# Designing a minibinder for a Tenacibaculum NUDIX protein

The target is a NUDIX domain-containing protein from an uncultured Tenacibaculum species.

Target sequence: MKIVKEYSSGGVIFRKVDNKNKEVLLIRVRKNGFELPKGHIEQGESESQAAIRECKEEVGIINDLVLGDKVGEIAYSFISENKTIQKKVSYYSITFSGVFNYIKPKNTREIIWISERELETIELVNEELRSIIAKCLL

Starting binder: VPDELLTPEERYARLLHRMVDAFDRYAREPARAEAGEADRLLDELDDRLPPGADLSDELKRTRRRRRQ

Structure prediction before any mutation:
Amino acid sequence: MKIVKEYSSGGVIFRKVDNKNKEVLLIRVRKNGFELPKGHIEQGESESQAAIRECKEEVGIINDLVLGDKVGEIAYSFISENKTIQKKVSYYSITFSGVFNYIKPKNTREIIWISERELETIELVNEELRSIIAKCLL
Amino acid sequence: VPDELLTPEERYARLLHRMVDAFDRYAREPARAEAGEADRLLDELDDRLPPGADLSDELKRTRRRRRQ
């Protein structure tokens, strides 16, 4: 069985609702839960460049994204096309401060903003995402 | 080739190509695109995606392969 390593980057896009409260943007691509926007790092691209580009592409946000620090990584594997895919996704915090001008990409089912309270109960495709998201909501 | 004669892997690959075709048709001629086609294909793909697979990345890889 061949092993293929894939490197992706994504973003925890957050906005300040008021002095004390933040919200994080989640997307739903799969039926069974929400996740963070992410995608493959292209040749010649840094992790942080990919995080910003993928957030723009996956969410349809055009402007007002400010790159922050790396929040963490998630690693996992799966089988595709008779290969073992070993995937690592690096996540960066990204501040959104504009007016949300939503253009839903055709392969995204749903885009929502959630609060810290909503994070407690929302279904995530990977539970490791919960700790990554929580770091930006604190 | 009818779907019932395909392996699960072959059916998955066929669905990826059909999804890319549907999105390309919507981009080219949105007024003529069949309503709901992309949504139905997305549902079929979701049922067949391996745990942990990222549909967005799968579609991007398929699109890149077709251009080369």

Nothing here was measured: every structure and outcome comes from a prediction model.

Trial 1. Y12->F/L42->F/D46->N/L55->V is predicted to diminish binding. In the starting design, our first template, binder D46 forms salt bridges with target R30 and R109, while L42 and L55 rest against target R109 and V29. Asparagine lacks the charge for those bridges, which may matter, but the variant has no reliable pose to inspect.

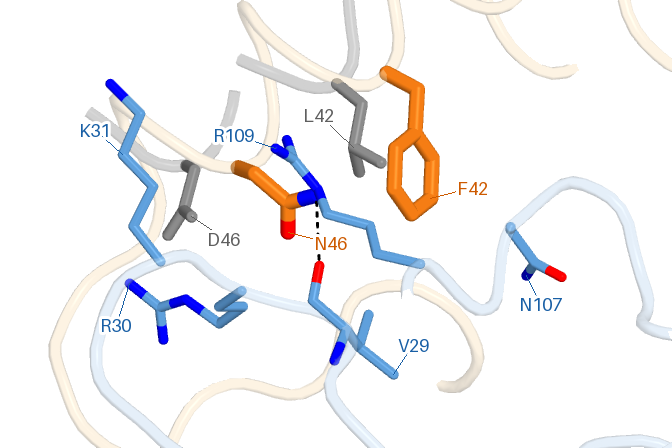
D46->N and L42->F near target R30, K31 and R109, with old side chains gray, new ones orange and target residues blue. Here and below, any dashes link polar atoms that lie close in one sampled model; the description keeps to bonds found in a majority of the models.

Trial 2. D54->A/S56->A is expected to hurt. Binder D54 pairs with target K38 and K87, and S56 hydrogen-bonds to target E58. Alanine's methyl group can do neither job, a plausible reason the model no longer places the binder with confidence.

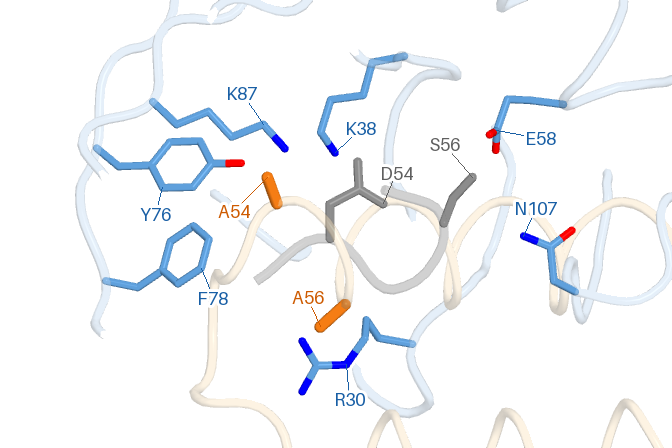
D54->A and S56->A, laid onto the template's pose, near target K38, E58 and K87.

Trial 3. Y26->L/R65->Q is predicted to be helpful and becomes the template. Neither old residue has a lasting target contact. The new L26 just grazes target K106, Q65 makes no steady contact, and binder D43 stops packing against target K31. These small shifts don't explain the gain.

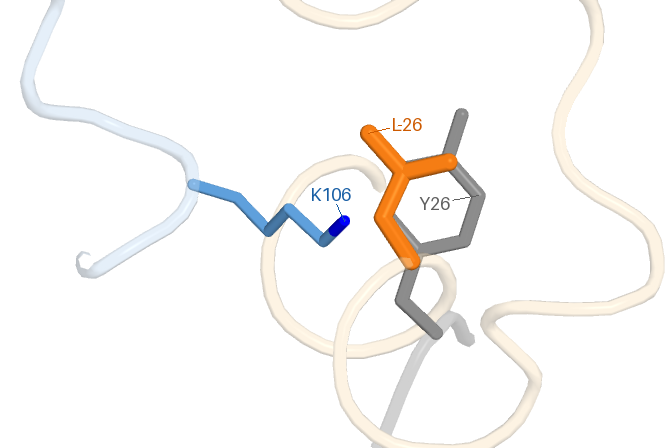
Y26->L beside target K106.

Trial 4. The pair D57->F/L59->P is predicted to be harmful. Binder D57 lies against target G39 and H40 and forms a salt bridge with K87, while L59 leans on target N107. Phenylalanine removes the charge, and proline tends to break helices, here the binder's third. Either could account for the lack of a dependable pose.

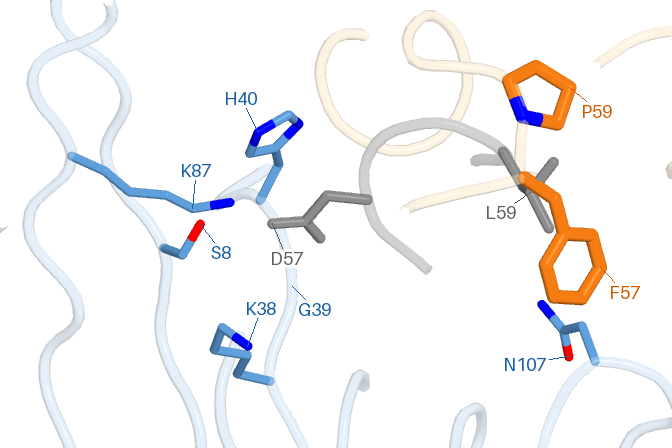
D57->F and L59->P, laid onto the template's pose, near target G39, H40, K87 and N107.

Trial 5. E9->R/L49->V is predicted to boost binding greatly, and both swaps are carried forward. Binder V49 keeps leucine's packing against target R30 and adds a backbone hydrogen bond to it. Binder L55 now also packs against R30, and L26 settles onto target K106. At position 9, a positive charge replaces a negative one near target E81, though contact remains faint. A better fit around R30 and less repulsion could both contribute.

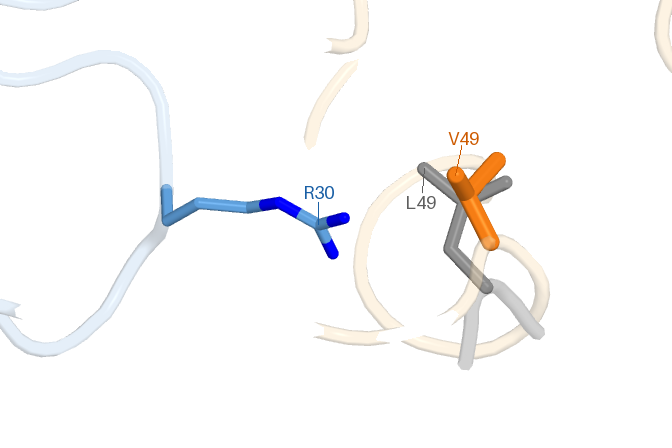
L49->V beside target R30.

Trial 6. L5->D/E37->A is expected to hurt. Neither position holds a target contact before or after, although binder L26 loses its packing against target K106. Any effect is presumably indirect, and the contacts leave its cause unclear.

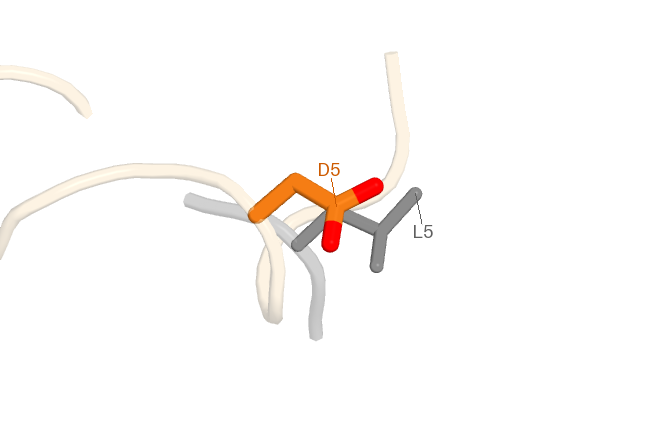
L5->D, with no target residue close enough to draw.

Trial 7. With P50->E/G52->F, binding is predicted to diminish sharply. Both sit in the loop between the binder's second and third helices. P50 packs against target F78 and S80 and hydrogen-bonds through its backbone to R30, while the G52 backbone bonds to target Y76. Proline's rigidity and glycine's unusual backbone freedom may shape this turn, and the variant yields no trustworthy pose.

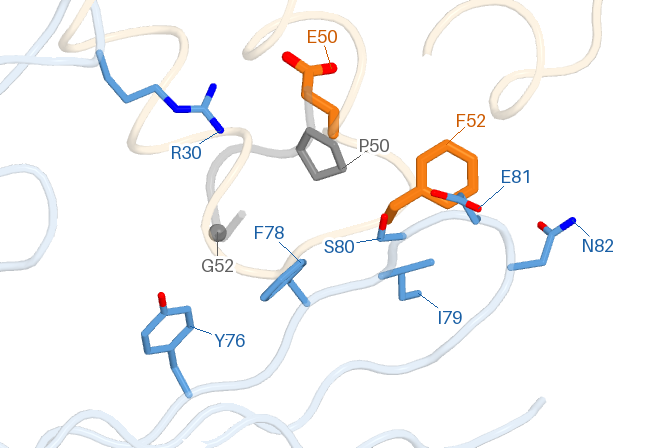
P50->E and G52->F, laid onto the template's pose, near target R30, Y76, F78 and S80.

Trial 8. F23->A/L42->S/L55->M/L59->I is predicted to be very harmful, leaving the binder's placement uncertain. In the template, F23 and L42 together cover target K106, N107 and R109. L55 lies against target V29 and R30, and L59 only brushes N107. Shrinking F23 and L42 strips away much nonpolar surface, which looks more disruptive than the two conservative swaps.

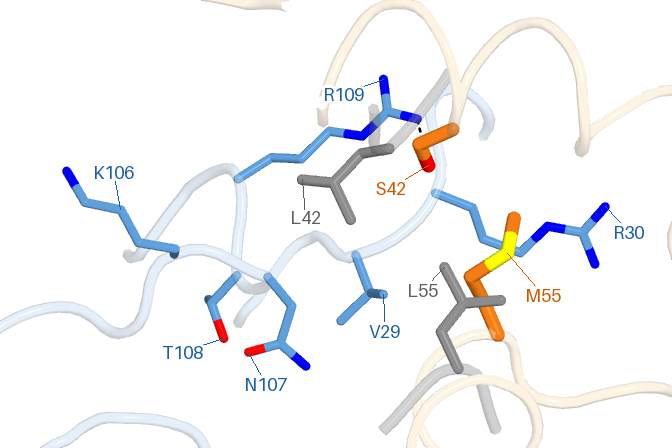
L42->S and L55->M near target V29, R30, N107 and R109.

Trial 9. L42->T/R64->A is predicted to diminish binding. The shorter threonine still packs against target R109 but loses leucine's backbone hydrogen bond to it and the contact with target N107. Alanine gives up binder R64's salt bridge with target E42, and binder L26 slips off target K106. A new hydrogen bond from binder S56 to N107 apparently cannot compensate.

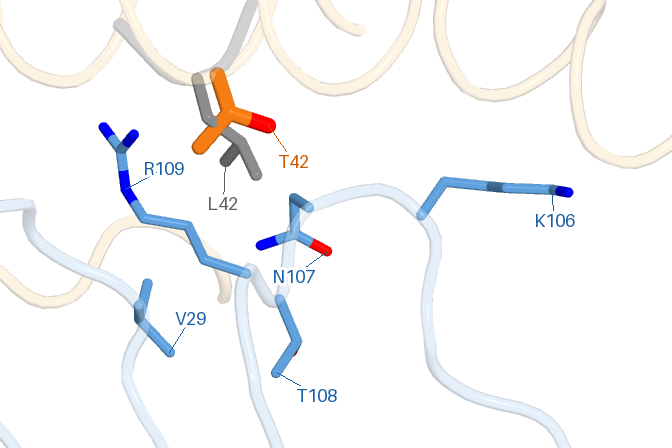
L42->T near target N107 and R109.

Trial 10. L42->K/L45->V is expected to hurt badly, and no convincing pose emerges. Lysine puts a positive charge where binder L42 meets target R109, inviting repulsion. Binder L45 has only a glancing contact with target R30, but valine is less suited to helices and could unsettle the second one.

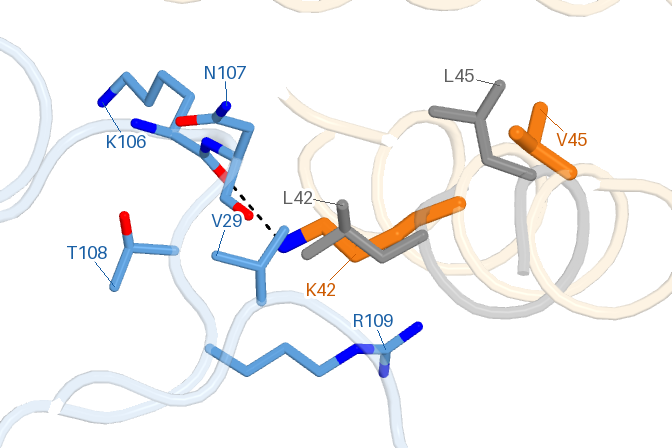
L42->K and L45->V near target V29, N107 and R109.

Trial 11. P50->I/L55->Q is predicted to be strongly harmful. The binder shifts, and I50 merely skims target I79 and S80, without proline's hold on R30 and F78. The polar Q55 keeps target R30 but loses the nonpolar V29. Binder V49 also lets go of R30, and Y12 leaves target E81. Binder K60 gains a salt bridge with target E58, but the loosened grip around R30 seems to matter more.

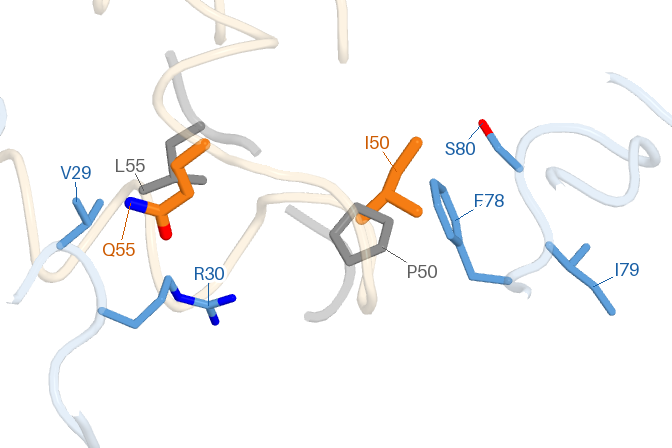
P50->I and L55->Q near target V29, R30, F78, I79 and S80.

Trial 12. For L26->N/A38->I/L42->K/L59->F, binding is predicted to diminish steeply. Binder L26 and A38 both pack against target K106; one turns polar and the other bulkier. Position 59 also grows beside target N107, and lysine again replaces the leucine next to R109. With no reliable pose, crowding and repulsion remain guesses.

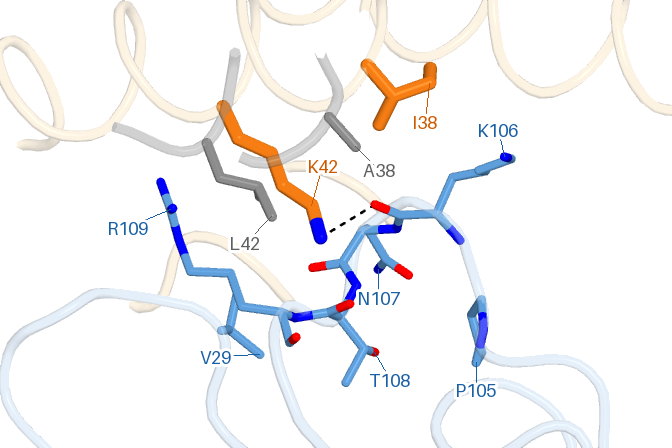
L42->K and A38->I near target K106, N107 and R109.

Trial 13. D47->E/L55->M is predicted to be harmless, with no clear gain, so the template stays. Binder position 47 keeps its charge and has no steady target contact either way. M55 packs against target V29 and R30 just as leucine does, suggesting that this spot accepts another nonpolar side chain of similar size.

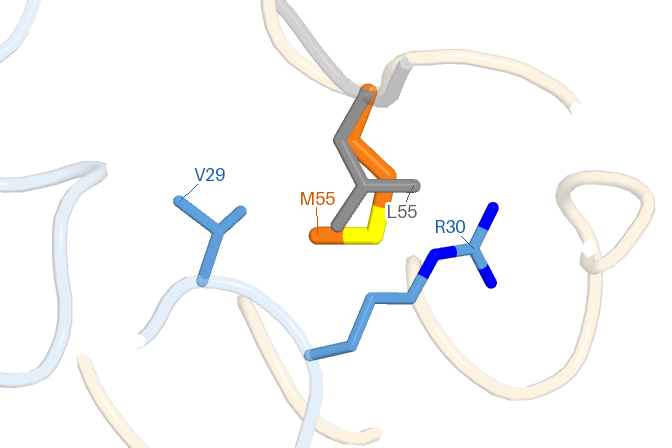
L55->M beside target V29 and R30.

Trial 14. L5->D/H17->N/R32->S/L41->E is expected to help and gives a new template. None of these positions holds a target contact, yet the pose shifts. Binder F23 gains packing against target T108 and R109, and L26 moves from K106 to R109. Binder Y12 leaves target E81, and L42 leaves N107. The added net negative charge may suit this basic surface, but no single swap earns the credit: L5->D was also part of the setback in trial 6.

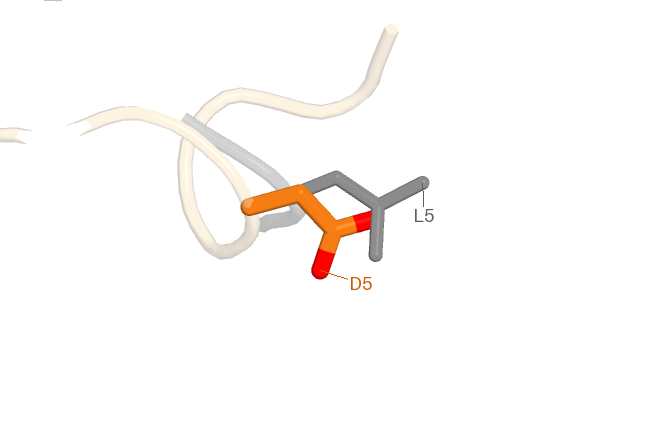
L5->D, with the old binder laid onto the new pose and no target residue near enough to draw.

Trial 15. R9->M/D46->K/P50->S/L55->M is predicted to be very harmful. In the current template, binder R9 forms a salt bridge with target E81, which methionine cannot make. D46 pairs with target R30 and packs against K31, so lysine reverses a well-matched charge. Serine may also loosen the loop where P50 bonds to R30. The model finds no firm pose, and M55, tolerated earlier, is the least likely cause.

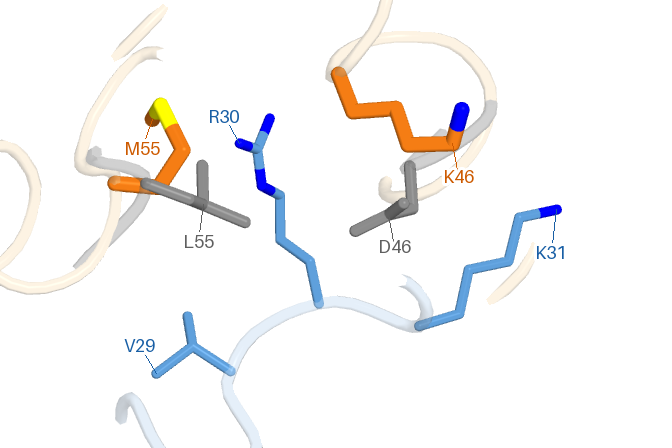
D46->K and L55->M near target V29, R30 and K31.

Trial 16. L42->D/P50->Y is expected to hurt severely, again without a dependable pose. Aspartate might seem a good partner for target R109, but binder L42 packs against that residue, and a short, charged side chain is a poor substitute for such a contact. Tyrosine also replaces the proline whose backbone bonds to target R30, so the two effects can't be separated.

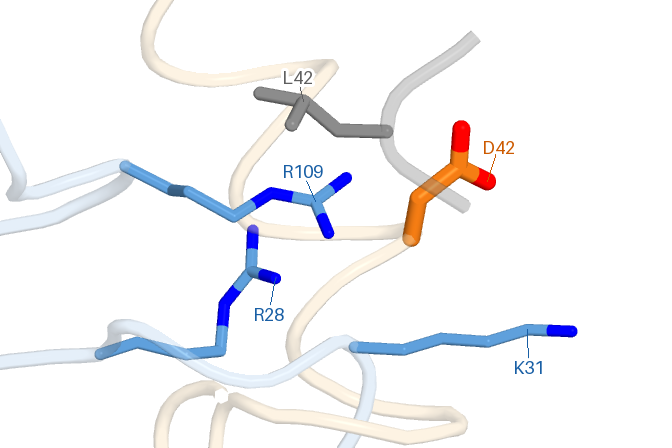
L42->D, laid onto the template's pose, near target R28, K31 and R109.

Trial 17. L26->Q/D43->A/L55->V/K60->H is predicted to diminish binding greatly. Q26 has only a light touch on target T108 and R109, and A43 loses aspartate's salt bridge with R109. The shorter V55 keeps target R30 but no longer reaches V29. H60 manages a hydrogen bond to target E58, whereas lysine forms salt bridges with E54 and E58 and bonds to the K38 backbone. Binder V49 and P50 also lose their backbone bonds to R30, so the damage appears widespread.

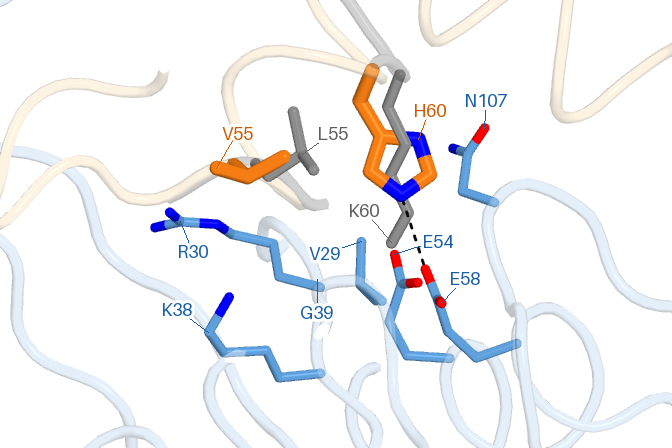
K60->H and L55->V near target V29, R30, K38, E54 and E58.

Trial 18. D39->P/L42->R is predicted to be highly harmful. Binder D39 holds target R109 through a salt bridge and a backbone hydrogen bond, with L42 packed alongside. Proline removes the charge and may kink the second helix, while arginine brings a like charge toward R109. No confident placement results.

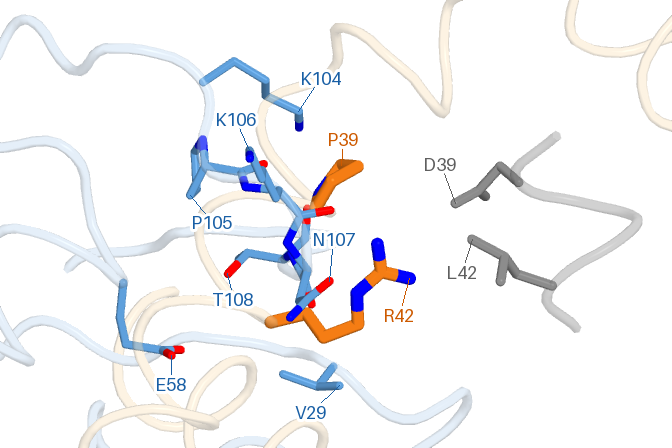
L42->R and D39->P, laid onto the template's pose, near target K106, N107 and T108.

The best design is the template from trial 14, carrying L5->D/E9->R/H17->N/Y26->L/R32->S/L41->E/L49->V/R65->Q. It has a confidently modelled interface and is predicted to bind far better than the start.

Final binder: VPDEDLTPRERYARLLNRMVDAFDRLAREPASAEAGEADRELDELDDRVPPGADLSDELKRTRRQRRQ

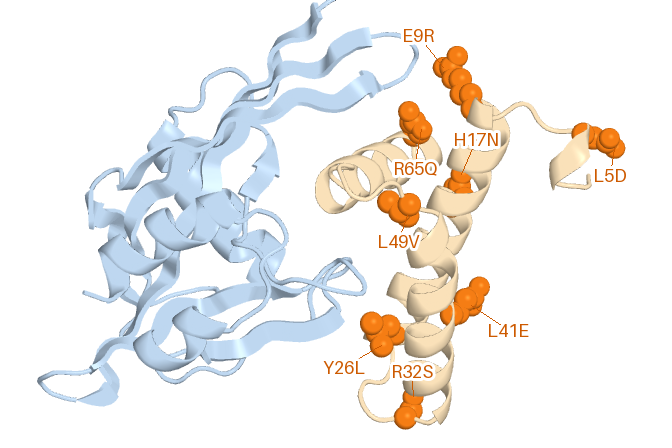
The final complex, with the target pale blue, the binder pale orange and side chains that differ from the start as orange spheres.

The predictions favor a binder that meets this target's basic residues with acids: D39 and D43 at target R109, D46 and D47 at R30 and K31, D54 at K38 and K87, and D57 at K87. Positive side chains suit the target's acidic spots, with binder K60 at E54 and E58, R61 at E6, and R9 at E81.

They also favor nonpolar packing, with binder F23, L26 and L42 against the target's K106 to R109 stretch, and leucine or methionine at 55 against V29 and R30. The binder's V49 and P50 backbone should stay positioned to hydrogen-bond to R30.

Since swaps always came in groups, the cautions are inferences. Every variant that replaces binder L42 or P50 is predicted to fare worse, so both are best kept. Avoid removing or reversing the paired charges, putting shorter or polar side chains at 55, and introducing proline into the contacting helices.